# Side-chain swaps in a minibinder against a DUF1687 protein

The target is a DUF1687 domain-containing protein from leotiomyceta.

Target sequence: MFKRLFGEHGAKNVVTLFHKPSSQASTRVLTLLKQTHAQSAATATGDQASSHDAQSKAERADFELDVTEAPPTSDQLKNIMEYLGGASAASKVVTGASSEIDALRRLQADGNTFQRPLVVNWNSGRAVVGENESEILSLLKKSAESS

Starting binder: SEEGRRAFERMLRRFRSRRNPYRLIERYLEEHPDASEEETVEALFLRFISQFYRFLRRQGGRGRGYYEERFMEVMLSIEDYLFRLARRVKRELQ

Co-folded model of the target and the binder:
């Protein structure tokens, strides 16, 4: 039992949107992600009649979509900056930050310093700051492992 | 991180405990009194999987392979126990 259930869940990329509801840019990104998520679910399982709830459809999508309005944890922030090029990415992610430690301090003092929308693929180690549609769509591709 | 590994081990200890799974099974059967043992254990596993991926997101994806392997090992090791526990709770609730 468990091996089947975990295989169905664990095979997908996990994609997080750090959302700001008051931002039209962030809402456009949310819409794009929801549309892409629904399209992938329909393509993957177009003949499924056994499911009669949204949970089963969401389980068949190419990726797991997580939308949060909460600021990132310190571990999440560290990885996001690493994905975006290390310490030099601190100011892109947290307004005015000059280093990773400074970014953590600024974020803890004022959550509004964190840039949103921000999209992360935790599996591929990629992140996009802002609303660039082609970059976000590229991030959603199954790990086209570049090696 | 060291904090992440401690949080992970606490999570696994809860999943392996007697009290936490017993309470979850009891609640599920109260809500779904006609559920089978299989349906009950599946619901429990889906809940544990959800909690595990919440943990992974908080880690920012760090150590995913290690955590997934450890989680799989622990869940497989308790699967038979969870079926016996669900059967016992069903009998106790009639």
């Amino acid at each position: 039992m468990f091996k089947r259930l975990f295989g169905e869940h664990g095979a997908k990329n996990v994609v997080t949107l750090f959302h700001k509801p008051s931002s039209q840019a962030s809402t456009r990104v949310l819409t794009l992600l929801k549309q892409t998520h629904a399209q992938s679910a329909a393509t993957a399982t177009g003949d499924q009649a056994s499911s009669h709830d949204a949970q089963s459809k969401a389980e068949r999508a190419d990726f797991e979509l997580d939308v949060t309005e909460a600021p990132p944890t310190s571990d999440q922030l560290k990885n996001i900056m690493e994905y975006l090029g290390g310490a030099s990415a601190a100011s892109k992610v947290v307004t005015g930050a000059s280093s990773e430690i400074d970014a953590l301090r600024r974020l803890q003092a004022d959550g509004n310093t964190f840039q949103r929308p921000l999209v992360v693929n935790w599996n591929s180690g990629r992140a996009v700051v802002g609303e660039n549609e082609s970059e976000i769509l590229s991030l959603l591709k199954k790990s086209a492992e570049s090696s | 991180s060291e904090e992440g590994r401690r949080a992970f081990e606490r999570m696994l200890r809860r999943f392996r405990s007697r009290r936490n799974p017993y309470r979850l099974i009891e609640r599920y059967l109260e809500e779904h009194p006609d559920a089978s043992e299989e349906e009950t254990v599946e619901a429990l596993f889906l809940r544990f999987i959800s909690q595990f991926y919440r943990f992974l997101r908080r880690q920012g994806g760090r150590g995913r392979g290690y955590y997934e392997e450890r989680f799989m090992e622990v869940m497989l090791s308790i699967e038979d126990y969870l079926f016996r526990l669900a059967r016992r709770v069903k009998r106790e609730l009639q």

Every structure and outcome here is computed, and none is measured by experiment.

## Trial 1: Phe52→Ile and Arg57→Lys

Phe52→Ile and Arg57→Lys, both in binder helix 3, are together predicted to be harmless. Neither this variant nor the starting design settles into a reliable position on the target, so there are no contacts to interpret. The start remains the running best.

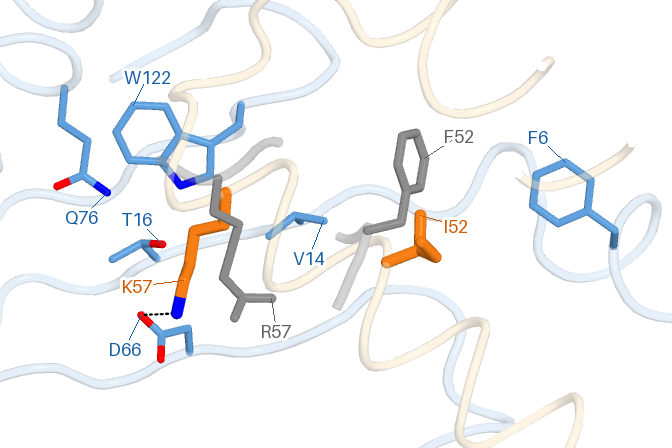
Phe52→Ile and Arg57→Lys with target Phe6, Val14, Asp66 and Trp122; in close-ups, old side chains are gray, new ones orange and target residues blue. In every panel, a dashed line is a polar contact in that particular model; the text follows the consensus of the predictions, so the two can differ.

## Trial 2: Arg58→Gln

Arg58→Gln, also in helix 3, makes no real difference to the score. The swap removes a positive charge, but the binder's placement stays uncertain, and Arg58 is retained.

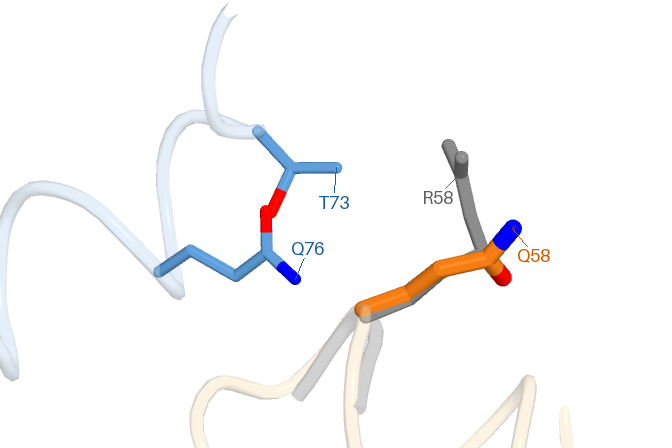
Arg58→Gln with target Thr73 and Gln76.

## Trial 3: Glu38→Asp and Tyr53→Met

The helix 3 pair Glu38→Asp and Tyr53→Met is expected neither to help nor to hurt. A shorter acid and a flexible, nonpolar replacement for the ring still yield no dependable complex, and neither is kept.

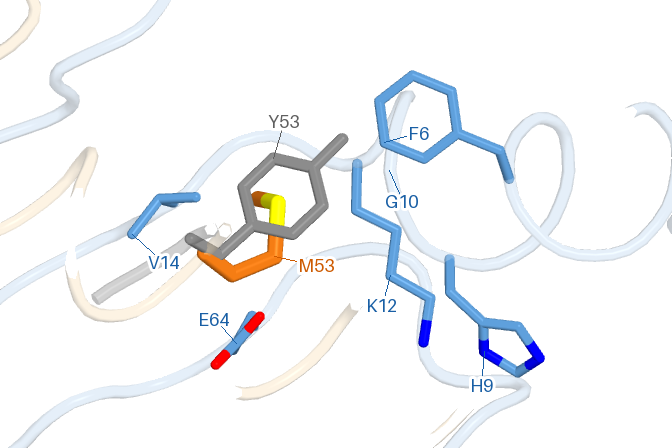
Tyr53→Met with target Phe6, His9, Gly10, Lys12 and Glu64.

## Trial 4: Met72→Ser and Met75→Asp

With Met72→Ser and Met75→Asp in helix 4, the design is inferior by the score. Both swaps trade hydrophobic bulk for small polar groups, but with no trustworthy pose before or after, contacts cannot explain the decline. The methionines stay.

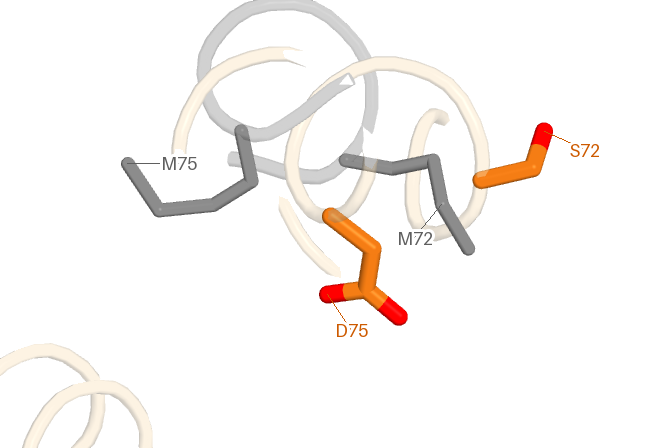
Met72→Ser and Met75→Asp, with the old binder laid onto the new pose and no target residue near enough to draw.

## Trial 5: Tyr53→Lys

Tyr53→Lys is predicted to be helpful, and it becomes the running best. The binder now takes up a well-defined position. From helix 3, Lys53 forms a salt bridge with target Glu64 and a hydrogen bond to the backbone of target His9.

Lysine's long, flexible chain ends in a positive group that can serve both an acid and a backbone carbonyl. This probably supplies an anchor that the uncharged tyrosine and methionine could not.

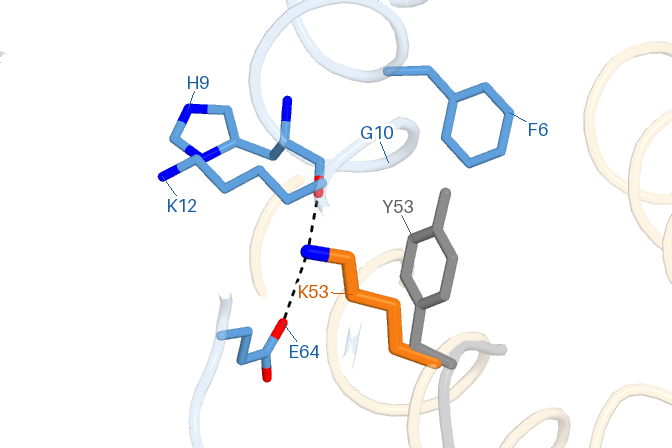
Tyr53→Lys with target His9, Gly10, Lys12 and Glu64.

## Trial 6: Phe71→Leu

Phe71→Leu in helix 4 is predicted to be harmless. Leucine rests against target Phe2 and Phe6 just as the ring did, although binder Leu76 loses touch with target Phe2 and Lys3. The position seems to tolerate a nonaromatic hydrophobe, but with nothing gained, Phe71 stays.

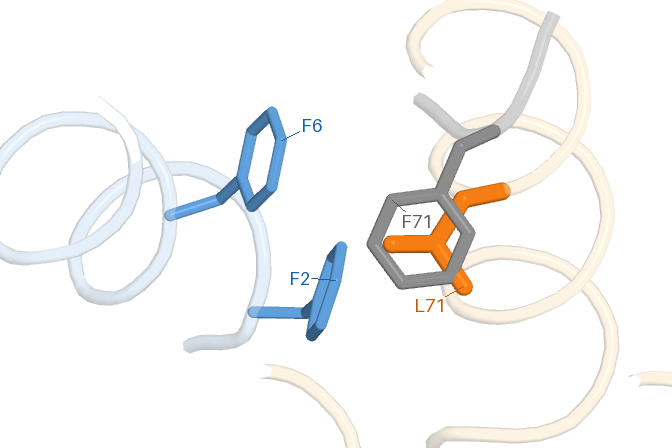
Phe71→Leu with target Phe2 and Phe6.

## Trial 7: Arg57→Ile and Gly60→Phe

Arg57→Ile and Gly60→Phe, late in helix 3, give a design superior by the score, and both enter the running best. Arg57 lay against target Val14 and Asp66, with salt bridges to target Glu64 and Asp66. Ile57 gives up those bridges and nestles against target Val14 and Trp122, keeping the backbone hydrogen bond to target Gln76. Binder Arg54 now pairs with Asp66.

Phe60 retains glycine's backbone hydrogen bond to target Asn79 but loses the one to target Tyr83. Binder Gly61 also bonds to Asn79, while binder Arg62 lets go of it. A nonpolar side chain plausibly suits Val14 and Trp122 while another arginine satisfies the acid, though neither swap is tested alone.

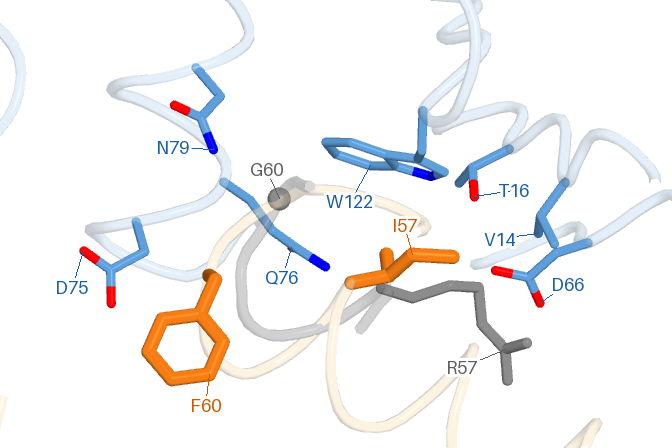
Arg57→Ile and Gly60→Phe with target Val14, Asp66, Gln76, Asn79 and Trp122.

## Trial 8: Glu38→Asp

On its own, Glu38→Asp in helix 3 is expected to hurt, so it is dropped. Both acids touch target Met1, and the contacts offer no clear explanation. The same swap passed unnoticed in trial 3, perhaps because there was then no settled interface to disturb.

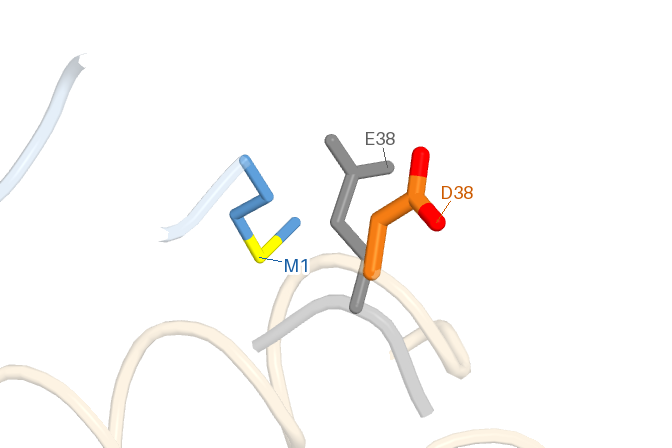
Glu38→Asp with target Met1.

## Trial 9: Met75→Ile

Met75→Ile in helix 4 is predicted to be very harmful and is discarded. Met75 leans on target Phe2, whereas the variant has no reliable pose. Hydrophobicity alone is evidently insufficient: isoleucine branches next to the backbone and may be unable to fit around the ring as slender methionine does.

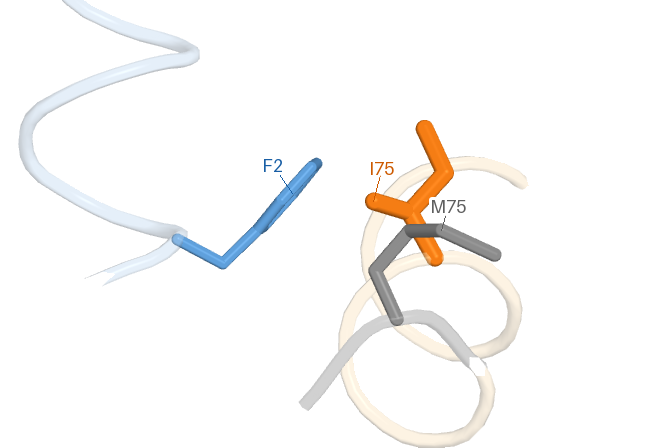
Met75→Ile with target Phe2, the variant laid onto the earlier design's pose.

## Trial 10: Glu79→Trp

After Glu79→Trp in helix 4, the design is far inferior by the score. Glu79 touches target Met1 and hydrogen-bonds to the backbone of target Met1 and Phe2. With tryptophan, the binder's placement becomes uncertain. A carboxylate can accept bonds from exposed backbone NH groups at the start of a helix, which a bulky indole cannot, and this may explain the loss. Glu79 stays.

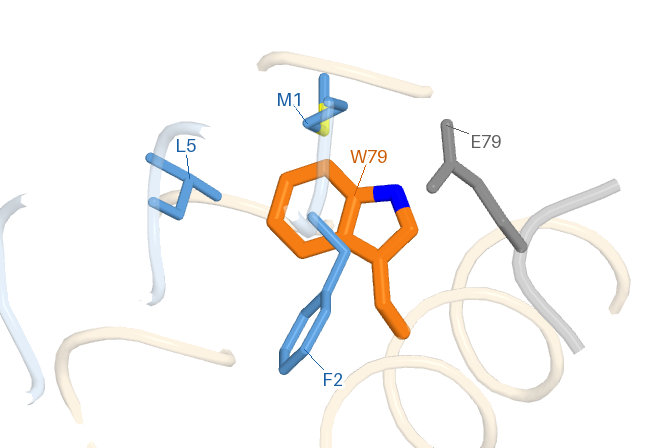
Glu79→Trp with target Met1, Phe2 and Leu5, the variant laid onto the earlier design's pose.

## Trial 11: Ser50→Lys and Gly63→Pro

Ser50→Lys in helix 3 and Gly63→Pro in the following loop are together expected to help greatly, making a new running best. Ser50 only grazed target Glu64, while Lys50 lies against it, though without a salt bridge. Pro63 exchanges glycine's backbone hydrogen bond with target Trp122 for packing against Trp122 and its neighbor Asn123.

Elsewhere, binder Tyr28 gains a hydrogen bond to target Gln55, binder Ile57 reaches the side of target Gln76, and binder Ile49 leaves target His9. Lysine's reach and charge may suit the acid, and proline may stiffen the loop, but their contributions cannot be separated.

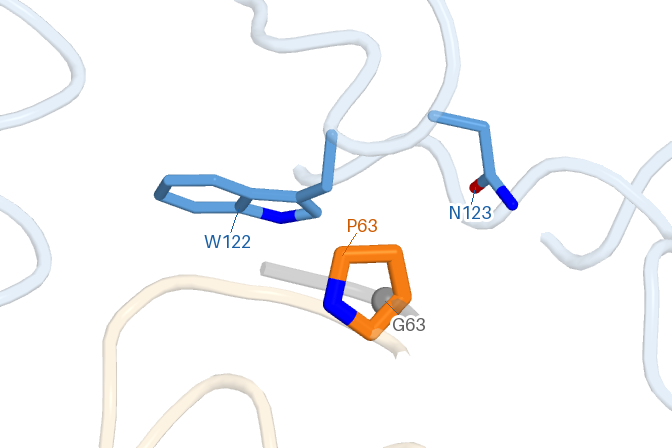
Gly63→Pro with target Trp122 and Asn123.

## Trial 12: Glu39→Gln

Glu39→Gln in helix 3 leaves the score essentially level. Glu39 packs against target His52 and makes a backbone hydrogen bond to target Gln55, while Gln39 only brushes His52. Binder Tyr28 also loses its bond to Gln55, and binder Arg58 gains packing with target Thr73. The lost contacts appear dispensable or compensated, and the running best is unchanged.

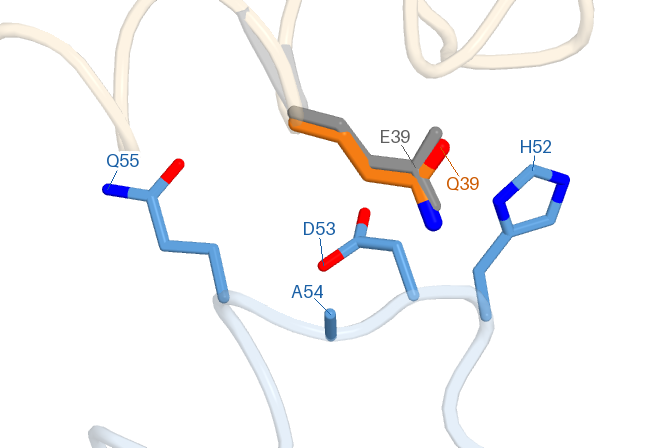
Glu39→Gln with target His52, Asp53, Ala54 and Gln55.

## Trial 13: Phe45→Tyr

Phe45→Tyr in helix 3 is predicted to be harmful and is not kept. Either ring contacts target Met1, Phe2 and Leu5, but binder Tyr28, Glu39 and Ile57 each lose a contact. The added hydroxyl may sit poorly among these nonpolar neighbors and nudge the binder aside.

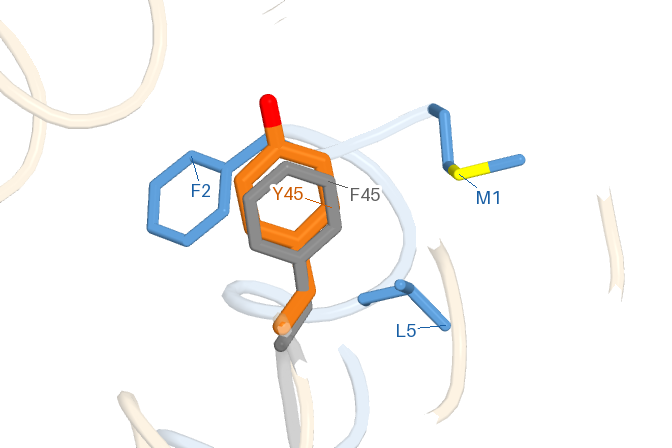
Phe45→Tyr with target Met1, Phe2 and Leu5.

## Trial 14: Arg58→Glu and Phe60→His

Combining Arg58→Glu and Phe60→His in helix 3 is expected to hurt badly, and both are rejected. In the running best, Arg58 makes a backbone hydrogen bond to target Thr73, and Phe60 just skims target Asp75 and Asn79. The variant cannot be placed with confidence. Reversing a charge near the target's acids could be responsible, but these sparse contacts do not single out either swap.

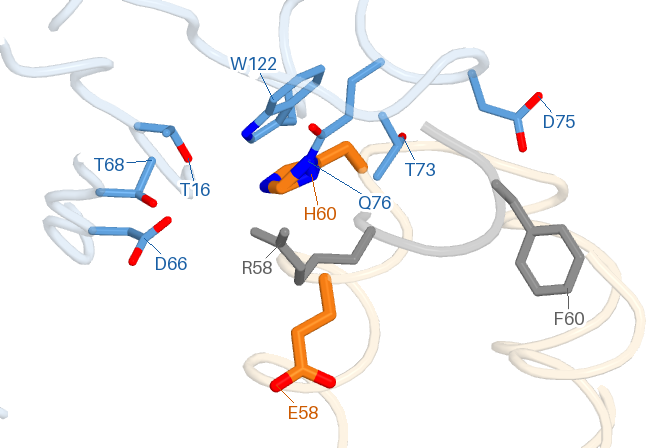
Arg58→Glu and Phe60→His with target Asp66, Thr73, Asp75 and Gln76.

## Trial 15: Val41→Tyr and Met72→Thr

Val41→Tyr in helix 3 with Met72→Thr in helix 4 proves far inferior by the score, so neither carries forward. Tyr41 touches target Met1 as valine did, but binder Phe45 loses that contact, and binder Tyr28 and Glu39 lose contacts too. Met72 spanned target Phe2, Lys3 and Phe6, whereas Thr72 reaches only Phe2. Crowding at Met1, thinner cover over the target's rings, or both could be responsible.

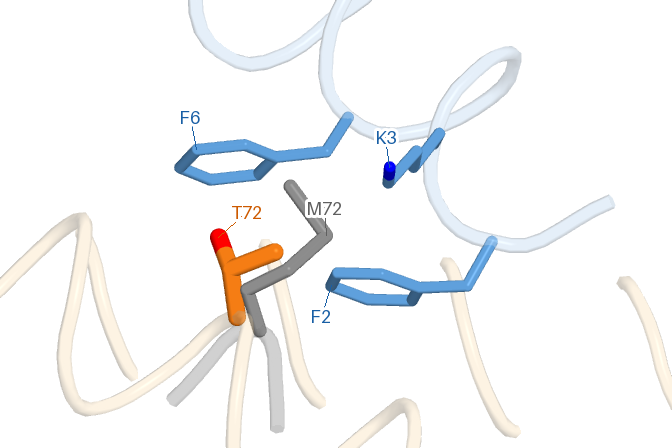
Met72→Thr with target Phe2, Lys3 and Phe6.

## Trial 16: Lys53→Leu and Phe83→Tyr

Lys53→Leu in helix 3 and Phe83→Tyr in helix 4 are jointly predicted to be very harmful and are set aside. Leu53 still meets target Gly10, but lacks lysine's salt bridge to target Glu64 and its hydrogen bonds to the backbone of target His9 and Lys12. Tyr83 scarcely reaches target Met1, on which Phe83 rested, and binder Glu79 loosens its hold on target Met1 and Phe2. Losing the lysine anchor fits the lesson of trial 5, although the tyrosine may share the blame.

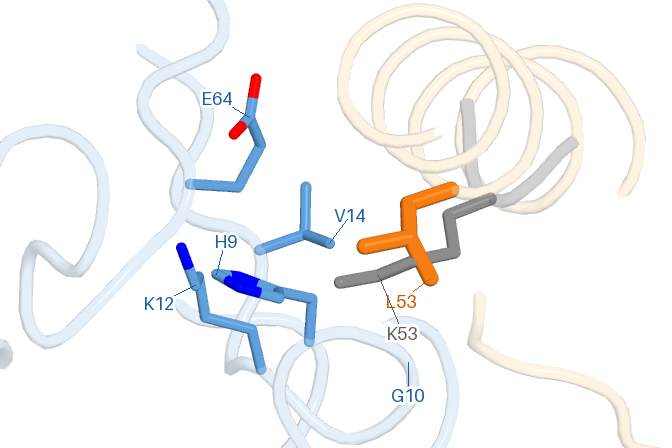
Lys53→Leu with target His9, Gly10, Lys12 and Glu64.

## The final design

The overall best comes from trial 11 and carries Ser50→Lys, Tyr53→Lys, Arg57→Ile, Gly60→Phe and Gly63→Pro. It is far superior to the start by the score, and its interface is predicted with confidence.

Final binder: SEEGRRAFERMLRRFRSRRNPYRLIERYLEEHPDASEEETVEALFLRFIKQFKRFLIRQFGRPRGYYEERFMEVMLSIEDYLFRLARRVKRELQ

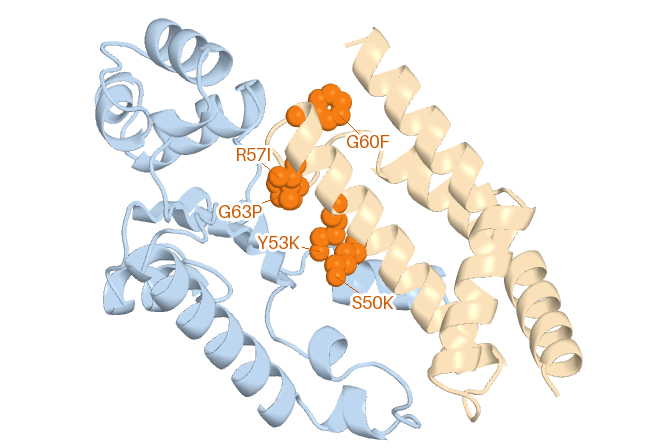
The whole final complex, with the target pale blue, the binder pale orange and side chains that differ from the start as orange spheres.

## What this target wants from a binder

The predictions favor hydrophobic cover for target Met1, Phe2, Leu5 and Phe6. Binder Phe45, Ile49, Phe71, Met72, Met75 and Phe83 supply much of it, with Glu79 bonding to the backbone at the target's tip. Shape seems to matter here: position 71 tolerates leucine, but 45 prefers phenylalanine to tyrosine, and 75 prefers methionine to isoleucine.

They also favor positive side chains facing target Glu64 and Asp66. Binder Lys53 has the clearest support, with Lys50 and Arg54 alongside. Nonpolar Ile57 and Pro63 fit against target Trp122, although each arrived as half of a pair.

Swaps to avoid, by these predictions, include shortening binder Glu38 and putting tryptophan at 79. Paired trials add caution about an uncharged residue at 53, a small polar one at 72, tyrosine at 41 or 83, and an acid at 58 alongside histidine at 60.